# Side-chain swaps in a minibinder against an NlpC/P60 protein

The target, an NlpC/P60 domain-containing protein from Candidatus Yanofskybacteria: MTIKLLKLKNYLTMISNSAKGENNMFRNLFGLAENQEVDLLDNGGKSCAVFVSAVLYLQKLIKDIHATVESTEKDMLSFGWQEVPELKVGAVIVWERQGGHLHVGFYAGNDKAISNASNSSGVPEVHDATYGGTRKIERIYWHKSLD

The starting binder, 79 residues long: QSSMAMFFGMLVGMVKNSKDPKGTLEMIAQMFEQQAAIYAQGPDKKKDKEMADFFSYMAEKIKKDGYKALLLELLELQQ

The binder's first helix lies across a hydrophobic patch that includes target Met25, Phe26, Leu29, Val50 and Ile65, bordered by Asn28 and Asp64. Its second helix reaches target Leu58, Lys60 and the loop carrying Ile3 and Leu5, while its third supplies a salt bridge to target Lys60. Every structure and effect on binding here comes from computation, not experiment.

## Trial 1

Problem: Binder Lys16 rests on target Phe30, and binder Gln41 hydrogen-bonds to the backbone of target Ile3 and Leu5. Assess whether arginine in place of Lys16, with leucine in place of Gln41, damages binding.

Solution: It doesn't; predicted binding is stable, and the starting design remains the running best. Arginine adds a salt bridge to target Glu37, leucine trades the hydrogen bonds for packing, and binder Ile38 leaves target Lys60. Gains and losses may cancel.

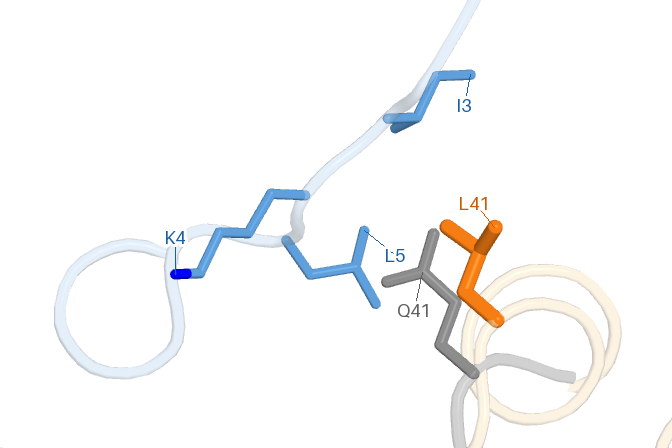
Leucine (new, orange) in place of binder Gln41 (old, gray), beside target Ile3, Lys4 and Leu5 (blue). These views use one predicted model apiece and draw its polar contacts as dashes; the text follows the consensus of the predictions, so the two can differ.

## Trial 2

Problem: Binder Ser3 hydrogen-bonds to target Asp64 and the Ile65 backbone, binder Lys22 has no steady contact, and binder Gln41 holds the target's Leu5 loop. Would methionine in place of Ser3, with glutamate in place of both Lys22 and Gln41, tighten or loosen the grip?

Solution: Loosen it greatly, by prediction. No reliable bound arrangement emerges. Losing serine's hydroxyl is a plausible cause, though the swaps cannot be separated.

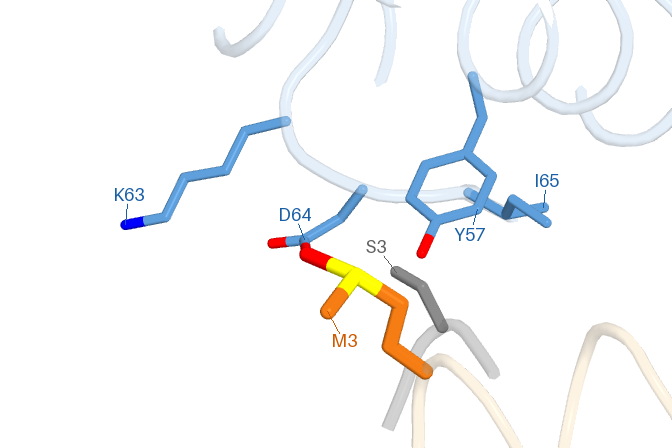
Methionine in place of binder Ser3, near target Tyr57, Asp64 and Ile65.

## Trial 3

Problem: Binder Gln35 touches target Leu58 and hydrogen-bonds to its backbone. Does methionine in place of Gln35 improve recognition of the target?

Solution: No, predicted recognition worsens sharply, and the binder's placement becomes uncertain. Methionine is similar in size but cannot donate a side-chain hydrogen bond, suggesting that this polar link matters.

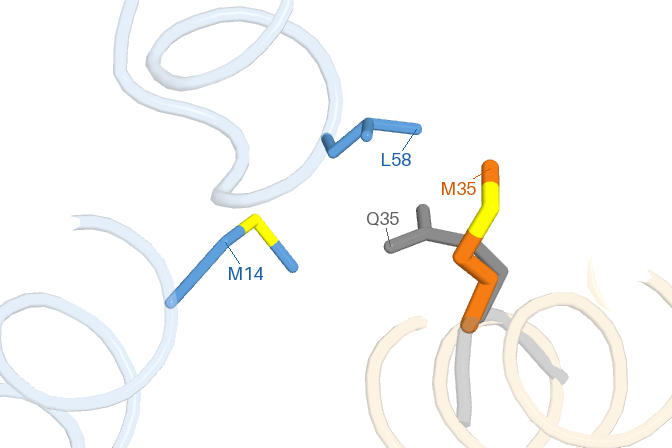
Methionine in place of binder Gln35, with target Met14 and Leu58.

## Trial 4

Problem: Binder Gly9 grazes target Asn28 and Leu29, binder Ile38 meets target Leu5 and Lys60, and binder Gln41 bonds to target Ile3 and Leu5. Would tyrosine in place of Gly9, phenylalanine in place of Ile38 and alanine in place of Gln41 make binding worse or better?

Solution: Far worse, as computed, with no convincing complex. The rings may crowd the interface just as alanine removes hydrogen bonds.

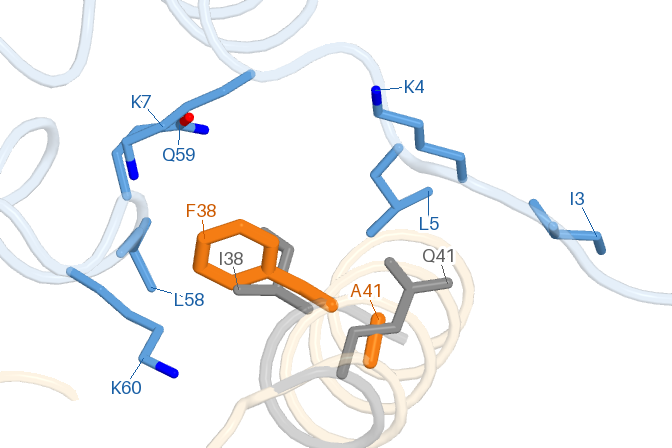
Phenylalanine in place of binder Ile38 and alanine in place of binder Gln41, near target Ile3, Leu5 and Lys60.

## Trial 5

Problem: Binder Met14 lies against target Asn24 and Met25. Does glutamine in place of Met14 bring stronger binding than that of the running best?

Solution: No, modelled binding weakens. Glutamine keeps both neighbours, but nearby packing shifts: binder Phe7 loses target Ile65, and binder Met10 exchanges target Leu41 for Ile65. A polar amide probably suits target Met25 less well than a flexible, nonpolar chain.

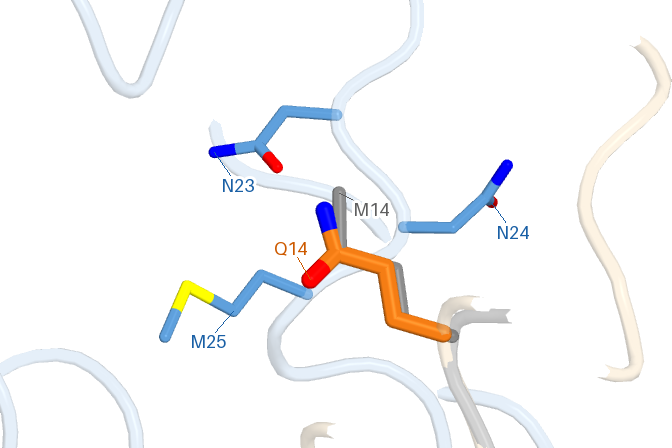
Glutamine in place of binder Met14, beside target Asn23, Asn24 and Met25.

## Trial 6

Problem: Binder Gln41 bonds to the backbone of target Ile3 and Leu5 and leans on the latter. Assess whether tryptophan in place of Gln41 damages binding.

Solution: It doesn't; predicted binding improves, making this the running best. Tryptophan covers both target residues without those hydrogen bonds. Its broad ring may compensate, but the contacts do not fully explain the gain, since leucine touches the same pair in trial 1.

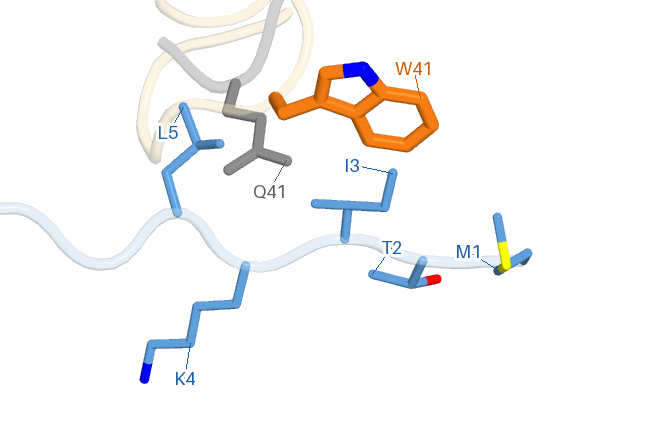
Tryptophan in place of binder Gln41, alongside target Met1 through Leu5.

## Trial 7

Problem: Binder Ser3 bonds to target Asp64 and Ile65, binder Phe7 contacts target Leu58 and Ile65, and binder Trp41 covers target Ile3 and Leu5. Would tyrosine in place of both Ser3 and Phe7, with isoleucine in place of Trp41, tighten or loosen the grip?

Solution: Loosen it severely, according to the prediction, which cannot place the binder with confidence. Two tyrosines a helical turn apart may overfill the space around target Ile65.

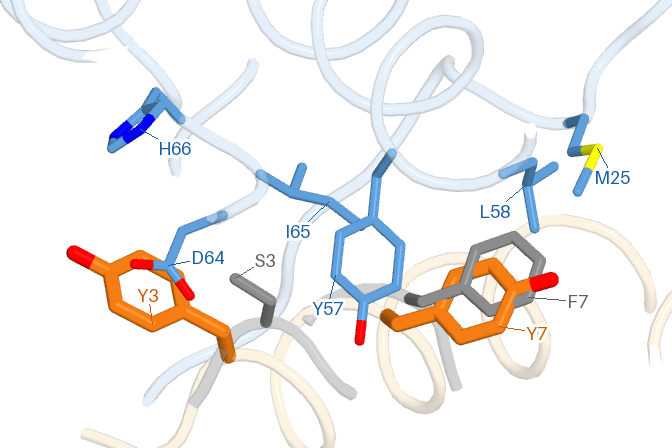
Tyrosine in place of binder Ser3 and Phe7, near target Tyr57, Leu58, Asp64 and Ile65.

## Trial 8

Problem: Binder Met6 touches target Ile65, while binder Trp41 lies over target Ile3 and Leu5. Does phenylalanine in place of Met6, with methionine in place of Trp41, improve recognition?

Solution: No, computed recognition is much poorer, and no dependable structure of the pair results. A rigid ring may not fit where methionine bends, although removing tryptophan could also contribute.

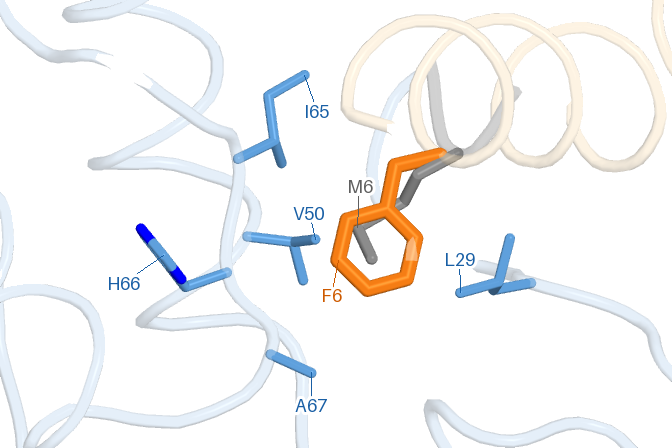
Phenylalanine in place of binder Met6, among target Leu29, Val50 and Ile65.

## Trial 9

Problem: Binder Phe7 sits against target Leu58 and Ile65, and binder Gly13 hardly reaches target Asn28 and Phe30. Hypothetically, would leucine in place of Phe7 and asparagine in place of Gly13 make binding worse or better?

Solution: Better, by prediction, and both swaps join the running best. Asparagine nestles against target Asn28 and Phe30 and hydrogen-bonds to the Asn28 backbone. Leucine only brushes target Met25, Leu58 and Ile65, and binder Met4 and Met10 lose some packing. The new bond may outweigh these losses, but neither swap is tested alone.

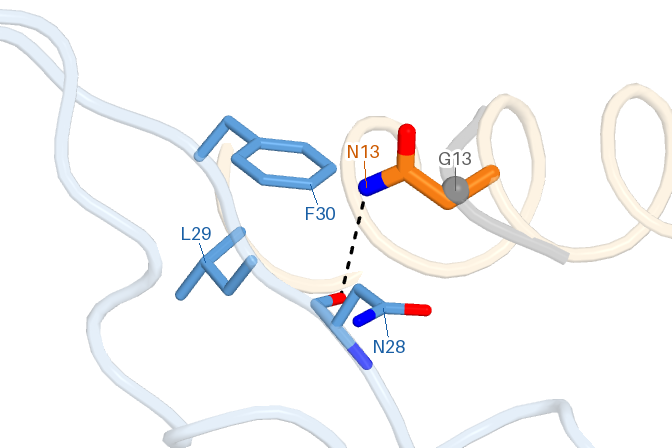
Asparagine in place of binder Gly13, beside target Asn28, Leu29 and Phe30.

## Trial 10

Problem: Binder Met4 skims target Tyr57, and binder Met10 reaches target Phe26 and Val50. Does tyrosine in place of Met4, with phenylalanine in place of Met10, bring stronger binding than that of the running best?

Solution: No, expected binding weakens greatly, leaving no trustworthy bound position. Binder position 10 faces the middle of the hydrophobic patch, where a ring could wedge the partners apart, though the tyrosine may share the blame.

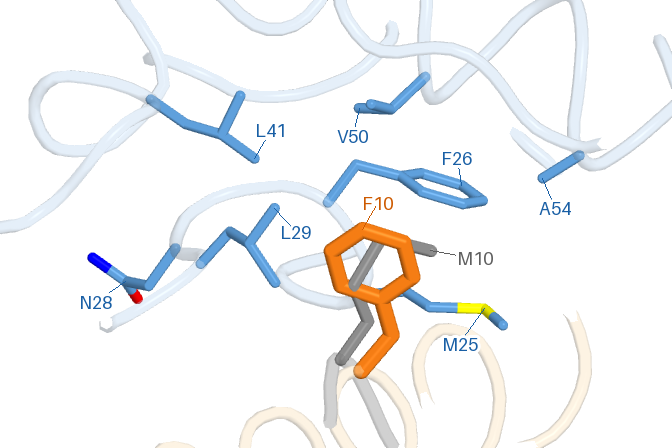
Phenylalanine in place of binder Met10, among target Phe26, Leu29, Leu41 and Val50.

## Trial 11

Problem: Binder Met14 contacts target Asn24 and Met25, binder Ile38 meets target Leu5 and Lys60, and binder Trp41 covers target Ile3 and Leu5. Assess whether tyrosine in place of Met14, valine in place of Ile38 and arginine in place of Trp41 damage binding.

Solution: They do; predicted binding suffers badly. Tyrosine keeps methionine's partners and arginine bonds to the target Ile3 backbone, but neither valine nor arginine packs against target Leu5. Uncovering that hydrophobic side chain may account for part of the loss.

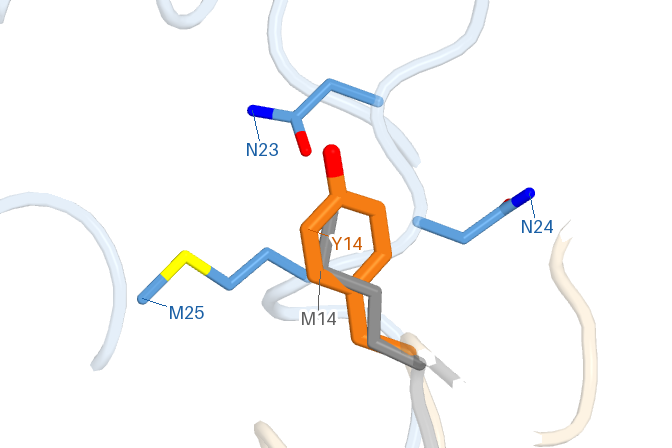
Tyrosine in place of binder Met14, beside target Asn23, Asn24 and Met25.

## Trial 12

Problem: Binder Asn17 hydrogen-bonds to target Asn28, binder Ile38 touches target Leu5 and Lys60, and binder Met51 has no consistent partner. Would histidine in place of Asn17, phenylalanine in place of Ile38 and tyrosine in place of Met51 tighten or loosen the grip?

Solution: Loosen it markedly, as modelled. Histidine loses the hydrogen bond, phenylalanine adds contact with target Gln59, and tyrosine finds no steady partner. The lost bond or the extra bulk could be responsible.

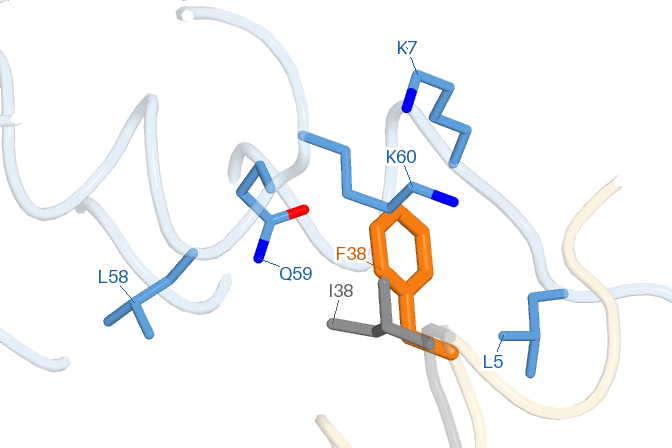
Phenylalanine in place of binder Ile38, near target Leu5, Gln59 and Lys60.

## Trial 13

Problem: Binder Trp41 rests on target Ile3 and Leu5. Does glutamate in place of Trp41 improve recognition?

Solution: No; predicted recognition is about the same, so the running best keeps tryptophan. Glutamate gives up target Ile3 but touches Leu5 and hydrogen-bonds to its backbone. A polar bond can apparently stand in for the ring's wider coverage.

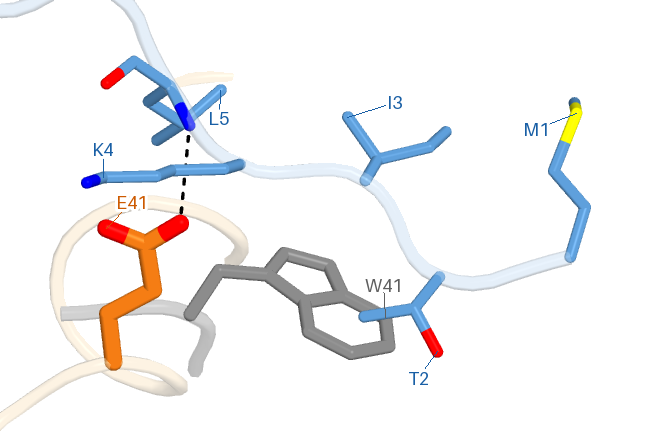
Glutamate in place of binder Trp41, alongside target Met1 through Leu5.

## Trial 14

Problem: Binder Gln35 bonds to the target Leu58 backbone, binder Ala37 grazes target Leu5, and binder Trp41 covers target Ile3 and Leu5. Would threonine in place of Gln35, leucine in place of Ala37 and glutamate in place of Trp41 make binding worse or better?

Solution: Far better, by prediction, and all three enter the running best. Threonine preserves the bond to target Leu58, glutamate bonds to the target Leu5 backbone, and leucine only skims Leu5. Binder Met4 regains target Tyr57 and binder Met10 regains target Leu29 and Leu41, while binder Ile38 leaves target Lys60. Since glutamate alone is neutral, the gain probably involves one or both other swaps. Perhaps the shorter threonine lets the helices settle closer.

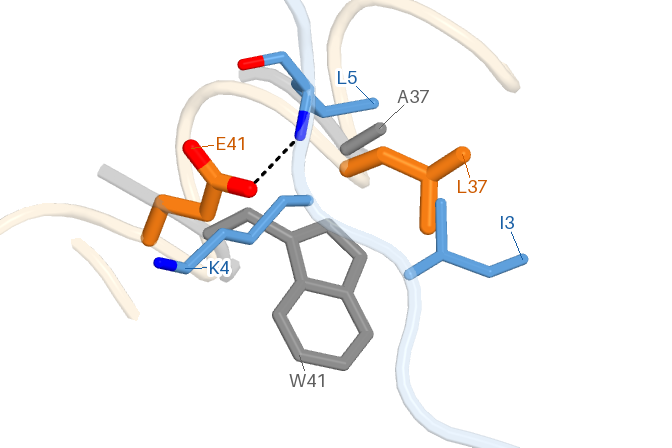
Glutamate in place of binder Trp41 and leucine in place of binder Ala37, near target Ile3, Lys4 and Leu5, with the old binder laid onto the new pose.

## Trial 15

Problem: Binder Ser3 hydrogen-bonds to target Asp64 and Ile65, and binder Met14 lies against target Asn24 and Met25. Does valine in place of Ser3, with phenylalanine in place of Met14, bring stronger binding than that of the running best?

Solution: No, computed binding weakens. Valine touches target Tyr57, Asp64 and Ile65 but makes neither hydrogen bond, while phenylalanine keeps methionine's neighbours. The missing hydroxyl is a likely cause, though the ring may also carry a cost.

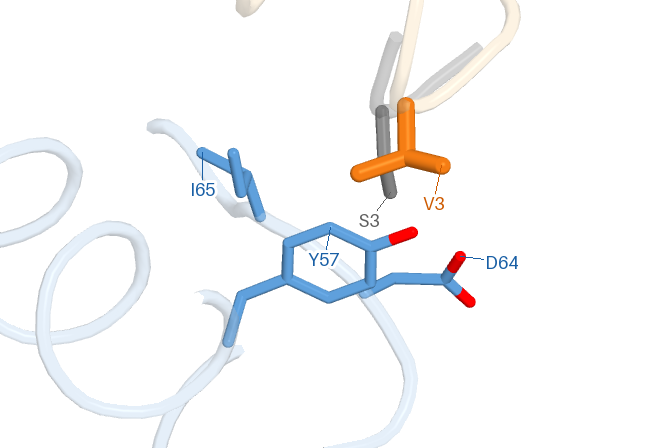
Valine in place of binder Ser3, beside target Tyr57, Asp64 and Ile65.

## Trial 16

Problem: Binder Met4 contacts target Tyr57, and binder Asn13 meets target Phe30 and bonds to the target Asn28 backbone. Assess whether leucine in place of Met4, with tyrosine in place of Asn13, damages binding.

Solution: It doesn't; predicted binding holds steady, and the running best is unchanged. Both newcomers retain the packing, and binder Leu37 settles onto target Leu5. Added nonpolar contact may offset the lost hydrogen bond.

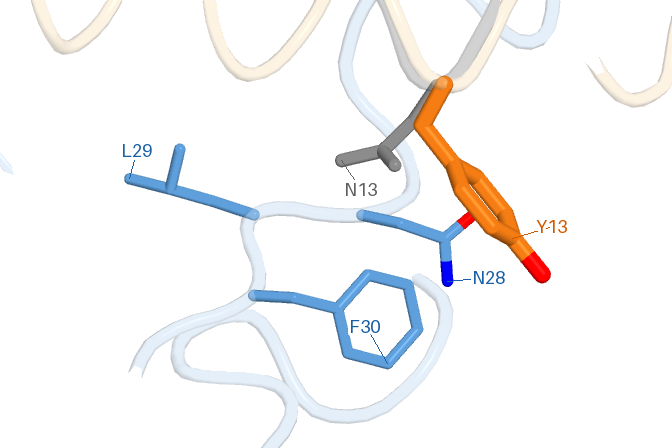
Tyrosine in place of binder Asn13, beside target Asn28, Leu29 and Phe30.

## Trial 17

Problem: Binder Ser3 bonds to target Asp64 and Ile65, and binder Met6 touches target Leu29 and Ile65. Binder Tyr39 leans on target Lys60 and bonds to the target Tyr57 backbone. Would leucine in place of both Ser3 and Met6, with asparagine in place of Tyr39, tighten or loosen the grip?

Solution: Loosen it drastically, as computed, with no credible docking. Leucine lacks serine's hydroxyl, and asparagine is probably too short to reproduce tyrosine's bond, so several anchors may fail together.

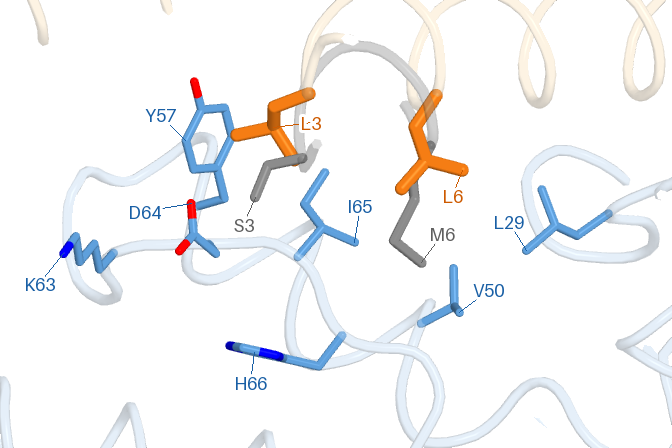
Leucine in place of binder Ser3 and Met6, near target Leu29, Tyr57, Asp64 and Ile65.

## What this target wants

The best design comes from trial 14 and is predicted to bind far better than the start. It carries leucine in place of Phe7, asparagine in place of Gly13, threonine in place of Gln35, leucine in place of Ala37 and glutamate in place of Gln41.

Its sequence: QSSMAMLFGMLVNMVKNSKDPKGTLEMIAQMFEQTALIYAEGPDKKKDKEMADFFSYMAEKIKKDGYKALLLELLELQQ

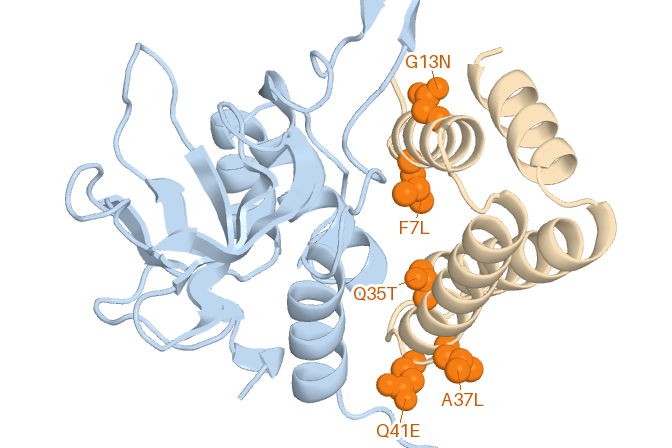
The whole final complex, with the target pale blue, the binder pale orange and side chains that differ from the start as orange spheres.

The predictions favor flexible, nonpolar side chains along the first helix. Binder Met6, Leu7, Met10, Leu11 and Met14 cover the patch formed by target Met25, Phe26, Leu29, Val50 and Ile65, while binder Met4 and Met51 meet target Tyr57.

Around that core, they favor hydrogen bonds, mostly to the target's backbone. Binder position 3 suits a small hydroxyl for target Asp64 and Ile65, and binder position 35 a donor for target Leu58. Binder Tyr39 bonds to target Tyr57, and binder Asp48 pairs with target Lys60. There is more freedom at binder position 13, where asparagine or tyrosine appears workable, and at 41, where tryptophan or glutamate joins binder Ile38 against target Leu5.

The clearest swaps to avoid, each tested alone, are methionine at binder position 35 and glutamine at 14. Combined swaps argue more tentatively against replacing binder Ser3, uncovering target Leu5, or putting aromatic rings at binder positions 6, 9, 10, 14 and 38.